The target is a BetI-type transcriptional repressor C-terminal domain-containing protein from a Pseudonocardiales bacterium.

Target sequence: MGARRRHAVAREAAFLDGLVDAQLEFIRQLPMHRREELAEALAVLVMLAQDHRYRAQGWISRRELRHRIGRALAGLDALLGVPGTAAAVLPQR

Starting minibinder sequence: HKTADEILDELEAFLEESYAELRKLSKTQGELVAIEVDRDGELSEEAKDILDLLMKKNFMKIAEVVAEIAIETDDANEELKALQ

Predicted complex (target, then binder):
């Protein structure tokens, strides 16, 4: 894995750490139902970043990477319910 | 065509703005929103809904950027292989 790709992966991990810190700040202020949804969404993000690392190391194919990305974005859209995003990521009609 | 670092720099700027807004709405910064803070310093339900929405937008933006970078860097690497 090239140094530039390792640098990008490391920066991605840093952004996820920052998101975790921000989520902890808000946890006591949100209903339990919402906290559970955000924790699940965070797990999806962690797996997405991990899939990037797996592809960078050649552990998964290009096809598998794109499949995992599609599932991750669809899963986040379903979990978070942001208007307009759900329409963009719906897999089928 | 942007490099991975340029895309991540833009994400960083986006998150800095979003986190600044989140801090304004938190119990330590709640005076800027015309939303009632109850007796024990808790934010109103409306302020909590706004914080929840902002957090969800941050989750989606990070996911989109990570996906974009993974695809773009993988496509670039495959183009280089094809030239060899």

Every structure and binding effect described here comes from computer prediction, and none has been measured.

What does V66W do, given that Val66, on the binder's second helix, touches the target's Glu12 and Leu48?

Prediction: The swap is expected to strengthen binding greatly. The binder shifts its pose, and Trp66 lies against target Glu12, Phe15, Leu16, Leu45 and Ala49. The large ring probably covers this mostly nonpolar patch more fully than valine, though the shift may contribute too. This mutant becomes the parent sequence, on which further swaps are made and judged.

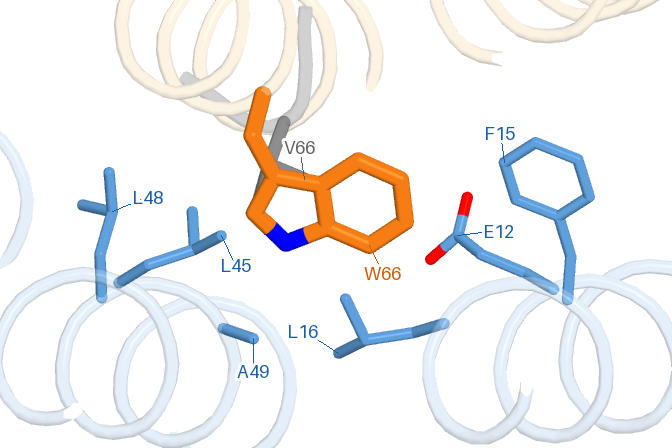
V66W, with the old side chain in gray, the new one in orange, and target Glu12, Phe15, Leu16, Leu45, Leu48 and Ala49 in blue. The close-ups each come from a single predicted structure, whose polar contacts are dashed; some don't hold up in repeat predictions, and the text doesn't count them.

Binder Leu8, on the first helix, rests against target Arg4 and Arg5, while Glu78, on the second, forms a salt bridge with target Arg55 and touches Arg62. What follows from L8E with E78I?

Prediction: Modelled binding weakens sharply, and the parent sequence stays. Glu8 pairs with target Arg4, but binder Asp5 loses its own bridge to that arginine, Ile78 finds no lasting partner, and the pose moves. The new charge pair may merely replace an old one; the blame cannot be divided between the swaps.

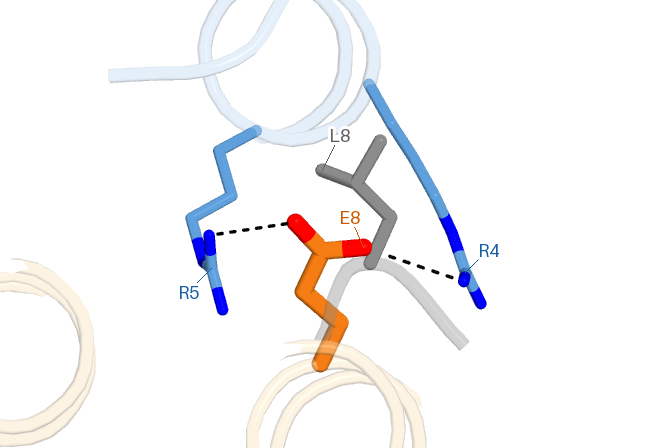
L8E beside target Arg4 and Arg5.

How does a mutant carrying E36Y and M60K fare, when binder Glu36, on the first helix, bridges to target Arg34, and Met60, on the second, touches target Leu73, Leu76 and Asp77?

Prediction: Together the swaps are predicted to strengthen binding, and both join the parent sequence. Tyr36 lies along target Leu30, Pro31 and Arg34 and hydrogen bonds to the arginine, while Lys60 forms a salt bridge with target Asp77. The ring's broader surface and the matched charge are both plausible causes, but neither is isolated.

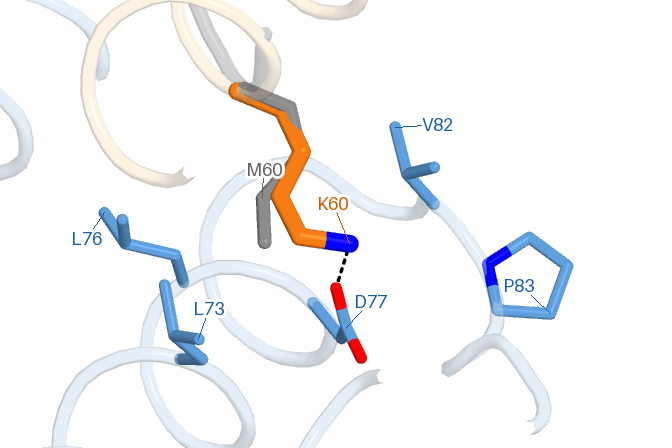
M60K with target Leu73, Leu76, Asp77, Val82 and Pro83.

Leu22, on the binder's first helix, sits against target Phe15 and Leu19, and Lys48, on the second, only grazes target Arg34. What happens with L22D and K48R?

Prediction: The pair is computed to weaken binding greatly and is dropped. Asp22 stays by target Leu19 but loses Phe15, and Arg48 makes no stable contact. A likely cost is placing a carboxylate, which prefers water, against a nonpolar surface, although K48R may share the responsibility.

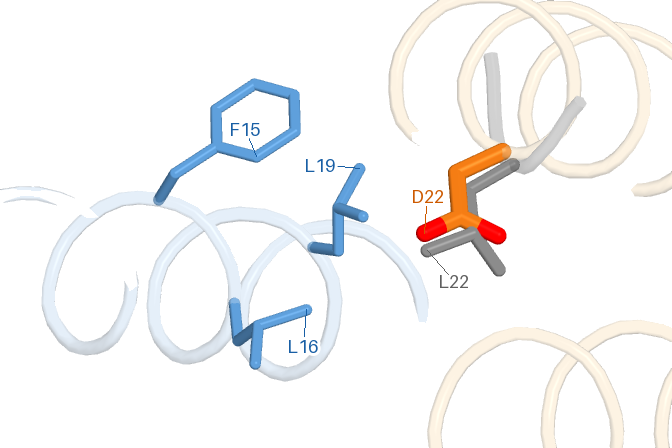
L22D next to target Phe15, Leu16 and Leu19.

Binder Tyr19, on the first helix, touches target Arg11, Glu12 and Phe15 and hydrogen bonds to Glu12, while binder Glu78 pairs with target Arg55. What comes of Y19D with E78L?

Prediction: Binding is expected to be far weaker, so neither swap is kept. Asp19 still touches target Phe15 but brings a negative charge close to Glu12, and Leu78 meets target Arg62 without the bridge to Arg55. Repulsion, the missing ring and the lost polar contact could all contribute.

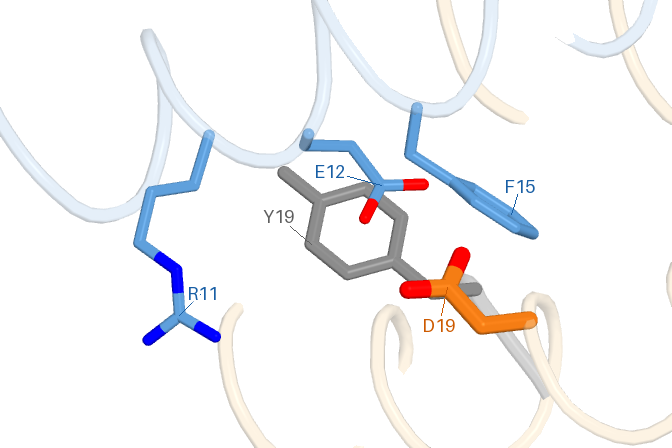
Y19D with target Arg11, Glu12 and Phe15.

What about E68A with E78Q? Both are on the binder's second helix, where Glu68 has no consistent partner and Glu78 meets target Arg55 and Arg62.

Prediction: Computed binding is about the same, and the parent sequence is retained. Ala68 also stays clear of the target, while Gln78 hydrogen bonds to target Arg55 and still touches Arg62. This suggests that a neutral polar group can stand in for the charge at position 78.

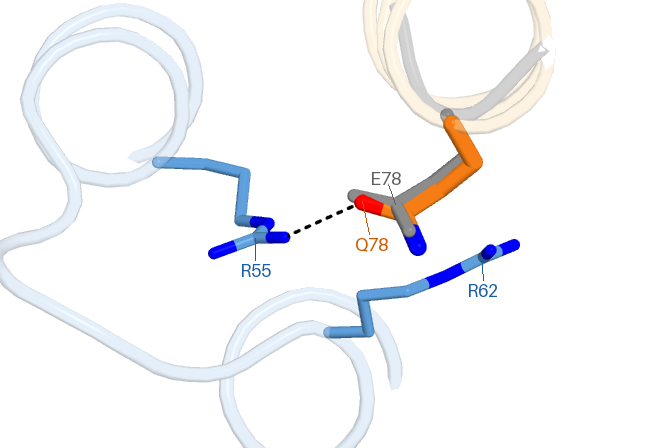
E78Q beside target Arg55 and Arg62.

Ala67, on the binder's second helix, lightly brushes target Ile69 and Leu73. What does A67Y do?

Prediction: It is predicted to weaken binding and is set aside. Tyr67 makes fuller contact with both target residues, but neighboring binder Trp66 loses target Glu12 and Phe15 and picks up Val20. The added bulk seems to gain local contact by disturbing the fit nearby.

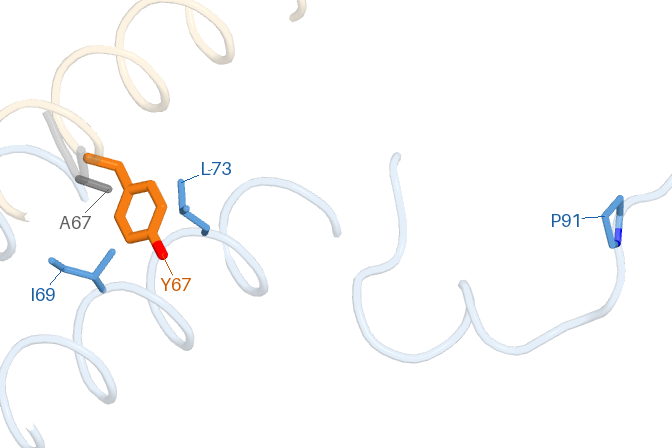
A67Y with target Ile69, Leu73 and Pro91.

How do Y19F and A70F play out, given that binder Tyr19 hydrogen bonds to target Glu12 and Ala70, on the second helix, touches target His52?

Prediction: The mutant leaves modelled binding essentially level and is not carried forward. Phe19 keeps the ring contacts with target Arg11, Glu12 and Phe15, without the hydrogen bond. Phe70 reaches target Leu16, Leu48, Ala49 and His52, while binder Trp66 loses Glu12, Phe15 and Ala49 on the target. The rings at 66 and 70, a helical turn apart, may compete for space.

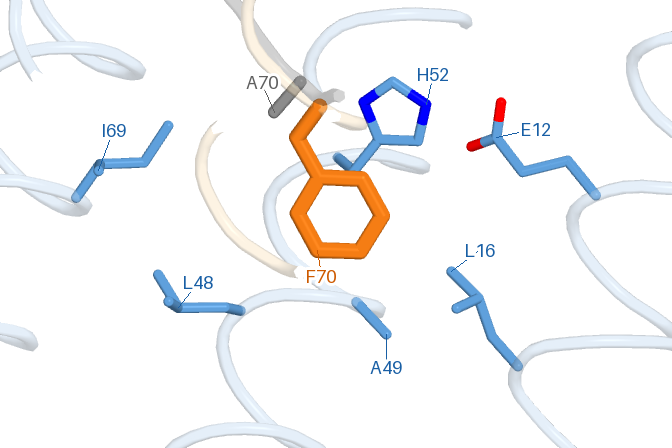
A70F among target Glu12, Leu16, Leu48, Ala49, His52 and Ile69.

On the binder's second helix, Phe59 nestles among target Gln23, Ala41, Leu42 and Leu45, and Ala67 skims target Ile69 and Leu73. What is the effect of F59I with A67Q?

Prediction: These swaps are expected to weaken binding, and the parent sequence stands. Ile59 holds only target Ala41 and Leu45, while Gln67 presses against Ile69 and Leu73. Shorter reach at 59 could explain the loss, as could crowding at 67, which would agree with A67Y.

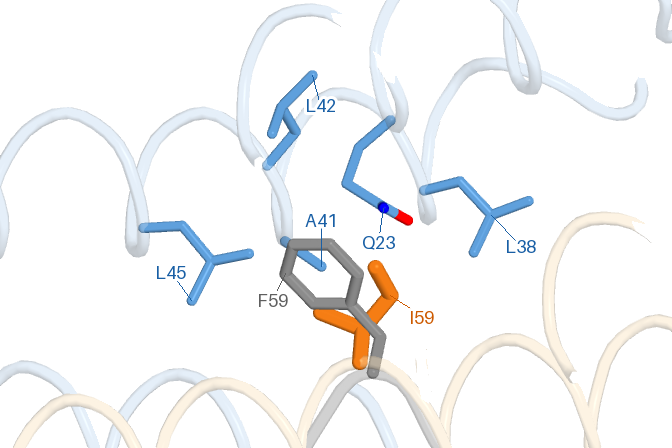
F59I with target Gln23, Leu38, Ala41, Leu42 and Leu45.

What if Y19F is combined with W66V? Binder Tyr19 lies against target Arg11, Glu12 and Phe15, and Trp66 spans target Glu12, Phe15, Leu16, Leu45 and Ala49.

Prediction: Predicted binding hardly moves, and the parent sequence keeps Tyr19 and Trp66. Phe19 preserves the ring contacts, Val66 touches only target Leu16 and Leu45, and binder Phe59 and Ile62 gain target Leu38 and Leu19, respectively. Given the large effect of V66W earlier, tryptophan may matter less once Tyr36 and Lys60 are present, but the contacts do not settle this.

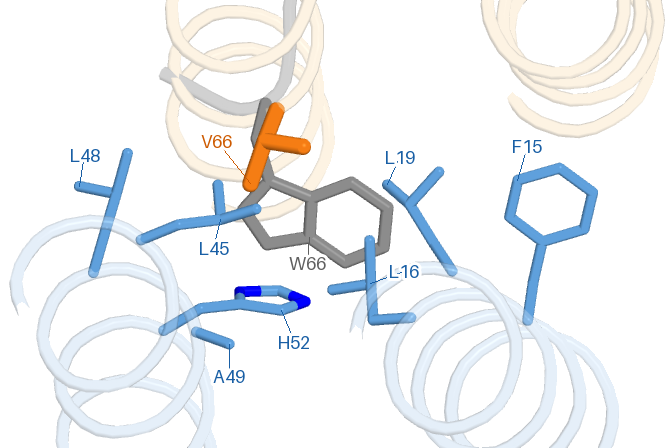
W66V with target Phe15, Leu16, Leu19, Leu45, Leu48, Ala49 and His52.

Binder Tyr36 covers target Leu30, Pro31 and Arg34, and Thr73, on the second helix, touches target His52. Where do Y36M and T73E lead?

Prediction: Binding weakens in the model, and both swaps are discarded. Met36 has no lasting hold on the target, and nearby binder Val33 and Val37 lose target Gln29. Glu73 hydrogen bonds to target His52 but sits near the negative Glu12. Either the loosened end of the first helix or this repulsion could be responsible.

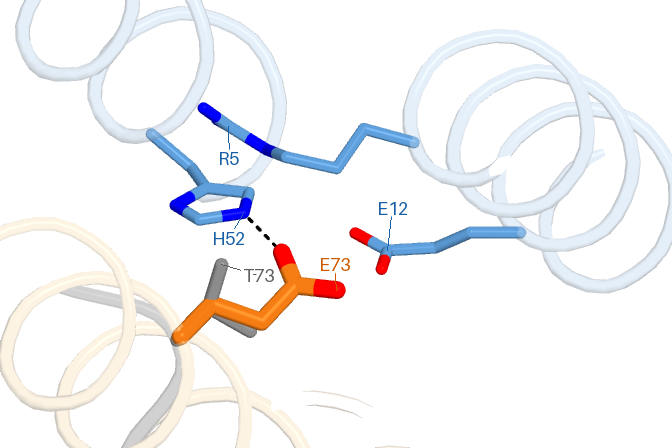
T73E with target Arg5, Glu12 and His52.

What does M55R do to the binder, whose Met55 reaches from the second helix to target Leu30?

Prediction: This swap alone is predicted to weaken binding greatly, so Met55 stays. Arg55 of the binder lies against target Phe26 instead, and binder Glu16 and Tyr19 lose their contacts with target Arg11. A long, charged side chain probably suits this nonpolar spot poorly and unsettles the first helix as well.

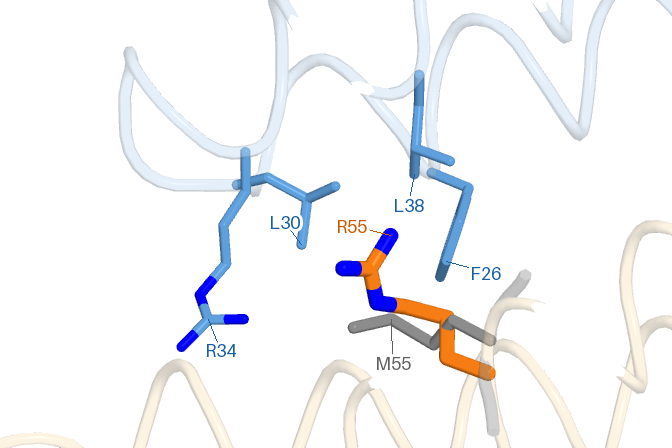
M55R near target Phe26, Leu30, Arg34 and Leu38.

Val33, on the binder's first helix, touches target Phe26, Gln29 and Leu30, while Trp66 occupies the patch around target Phe15, Leu16 and Leu45. How does V33I with W66V turn out?

Prediction: No clear change in binding is computed, and the parent sequence remains. Ile33 keeps the same partners, Val66 touches only target Leu45, and binder Phe59 and Ile62 again gain target Leu38 and Leu19. Those neighbors may be compensating for the smaller side chain.

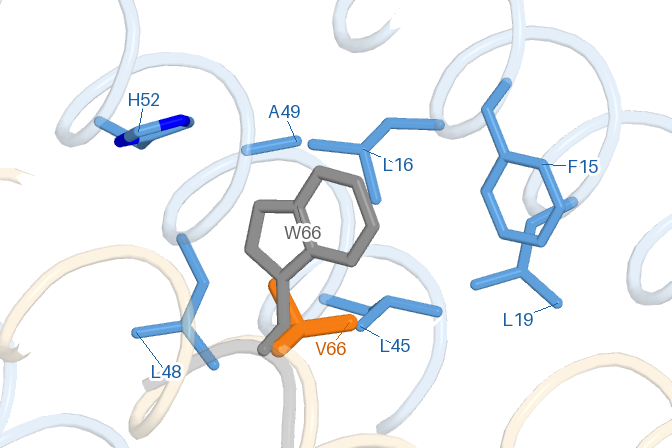
W66V shown against target Phe15, Leu16, Leu19, Leu45, Leu48, Ala49 and His52.

And M55F, which puts an aromatic ring where binder Met55 meets target Leu30?

Prediction: Much weaker binding is expected, and the swap is not adopted. Phe55 touches target Phe26, Ile27 and Leu38, yet binder Glu45 loses its bridge to target Arg34 and Tyr19 its hydrogen bond to target Glu12. Taken with M55R, this suggests that being nonpolar is not enough, and that methionine's slim, flexible shape matters too.

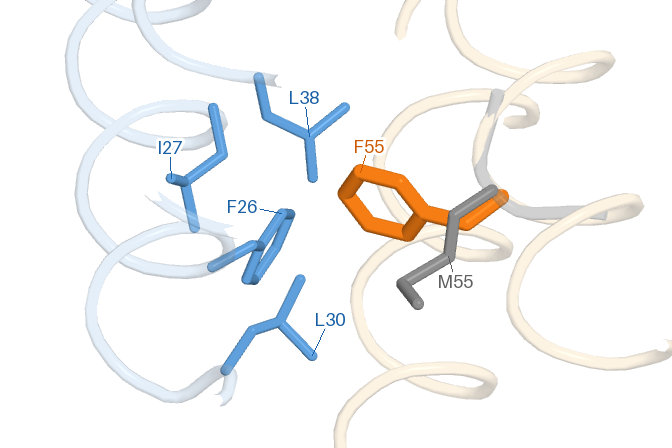
M55F with target Phe26, Ile27, Leu30 and Leu38.

Binder Met55 touches target Leu30, and binder Lys60 pairs with target Asp77. What if they trade side chains, through M55K and K60M?

Prediction: The exchange is predicted to weaken binding severely and is rejected. The mutant cannot be placed reliably on the target, so no new contacts can be read. A charge at 55 may be as unwelcome as it appears in M55R, and methionine at 60 cannot form a salt bridge, but their shares are unknown.

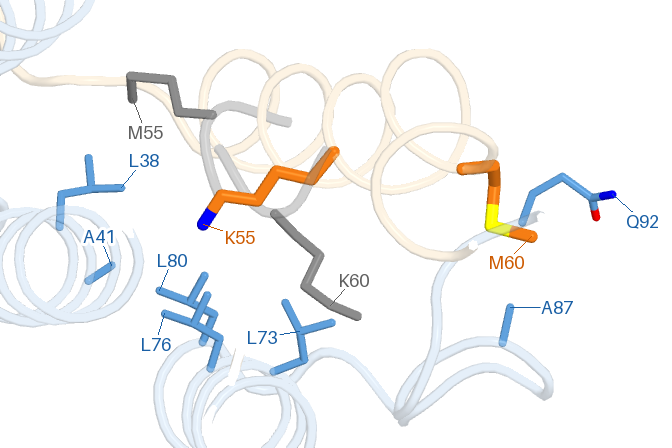
K60M and M55K laid onto the parent sequence's pose, with target Leu38, Ala41, Leu73, Leu76 and Leu80.

What is the effect of I71V, which trims a residue on the binder's second helix that contacts target Ile69 and Leu90?

Prediction: Modelled binding is roughly unchanged, and Ile71 is kept. Val71 makes only glancing contact with target Arg66 and Ile69, so isoleucine's extra reach appears to contribute little.

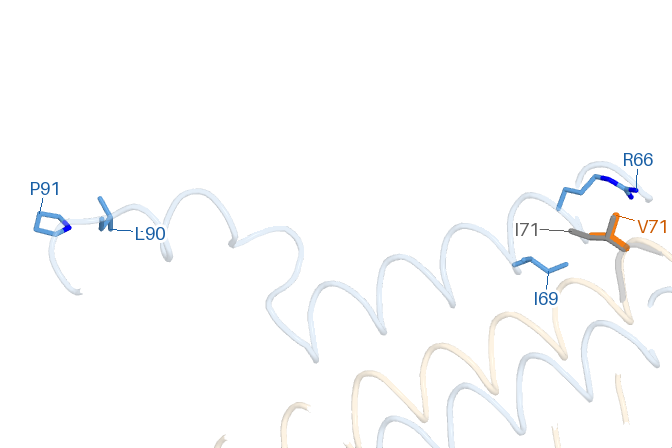
I71V with target Arg66, Ile69, Leu90 and Pro91.

Asp74, late in the binder's second helix, forms salt bridges with target Arg55, Arg62 and Arg66 and touches Leu65. What does D74L bring?

Prediction: The swap is computed to weaken binding greatly, and Asp74 stays. Leu74 still lies against target Arg55, Arg62 and Leu65, but the salt bridges are gone. This arginine cluster most likely needs an opposite charge, for which nonpolar contact is a poor substitute.

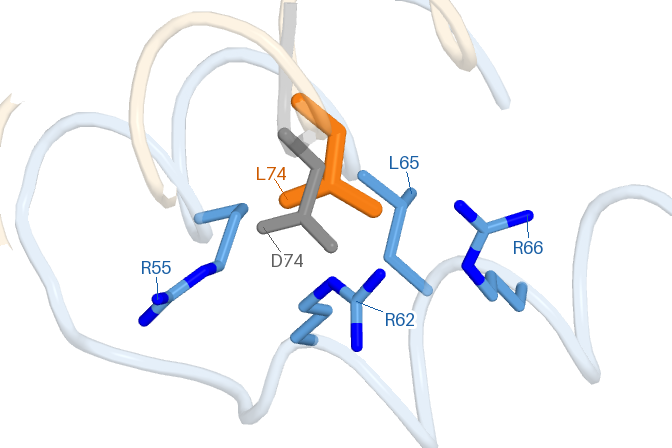
D74L among target Arg55, Arg62, Leu65 and Arg66.

The best design overall carries E36Y, M60K and V66W. It is predicted to bind far more strongly than the starting design, and its interface is modelled with confidence.

Final sequence: HKTADEILDELEAFLEESYAELRKLSKTQGELVAIYVDRDGELSEEAKDILDLLMKKNFKKIAEVWAEIAIETDDANEELKALQ

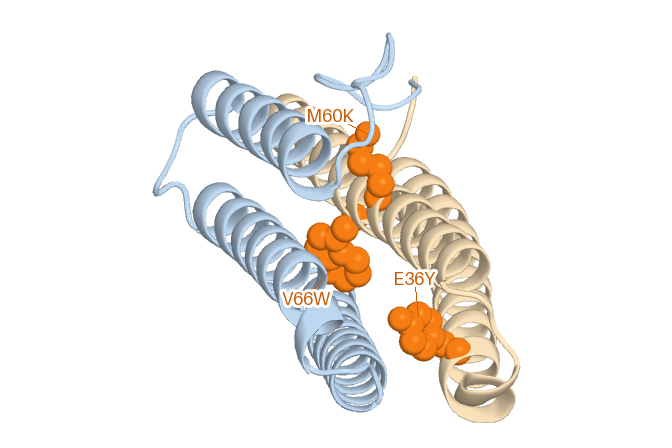
The whole final complex, with the target in pale blue, the binder in pale orange, and the side chains of E36Y, M60K and V66W as orange spheres.

The predictions favor a binder that lays well-fitted nonpolar side chains along the target's helices and answers the charges around them. The clearest preferences, each shown by single swaps, are a flexible methionine at binder position 55, beside target Leu30, and an acidic residue at 74, facing target Arg55, Arg62 and Arg66. Paired swaps point less directly to aromatic rings at binder positions 19, 36 and 59, leucine at 22, and lysine at 60 opposite target Asp77. Tryptophan at binder position 66 is strongly favored in the starting design, although valine is tolerated in later combinations. At 78, glutamate or glutamine can engage target Arg55, and binder positions 33 and 71 appear to accept either valine or isoleucine.

The predictions disfavor a positive charge or a rigid ring at binder position 55, leucine in place of the acid at 74, and bulk at 67. With less certainty, they also argue against acidic residues at 19, 22 and 73, which face the target's Glu12 or its nonpolar Phe15 and Leu19. A larger side chain seems to help only when the rest of the interface can accommodate it.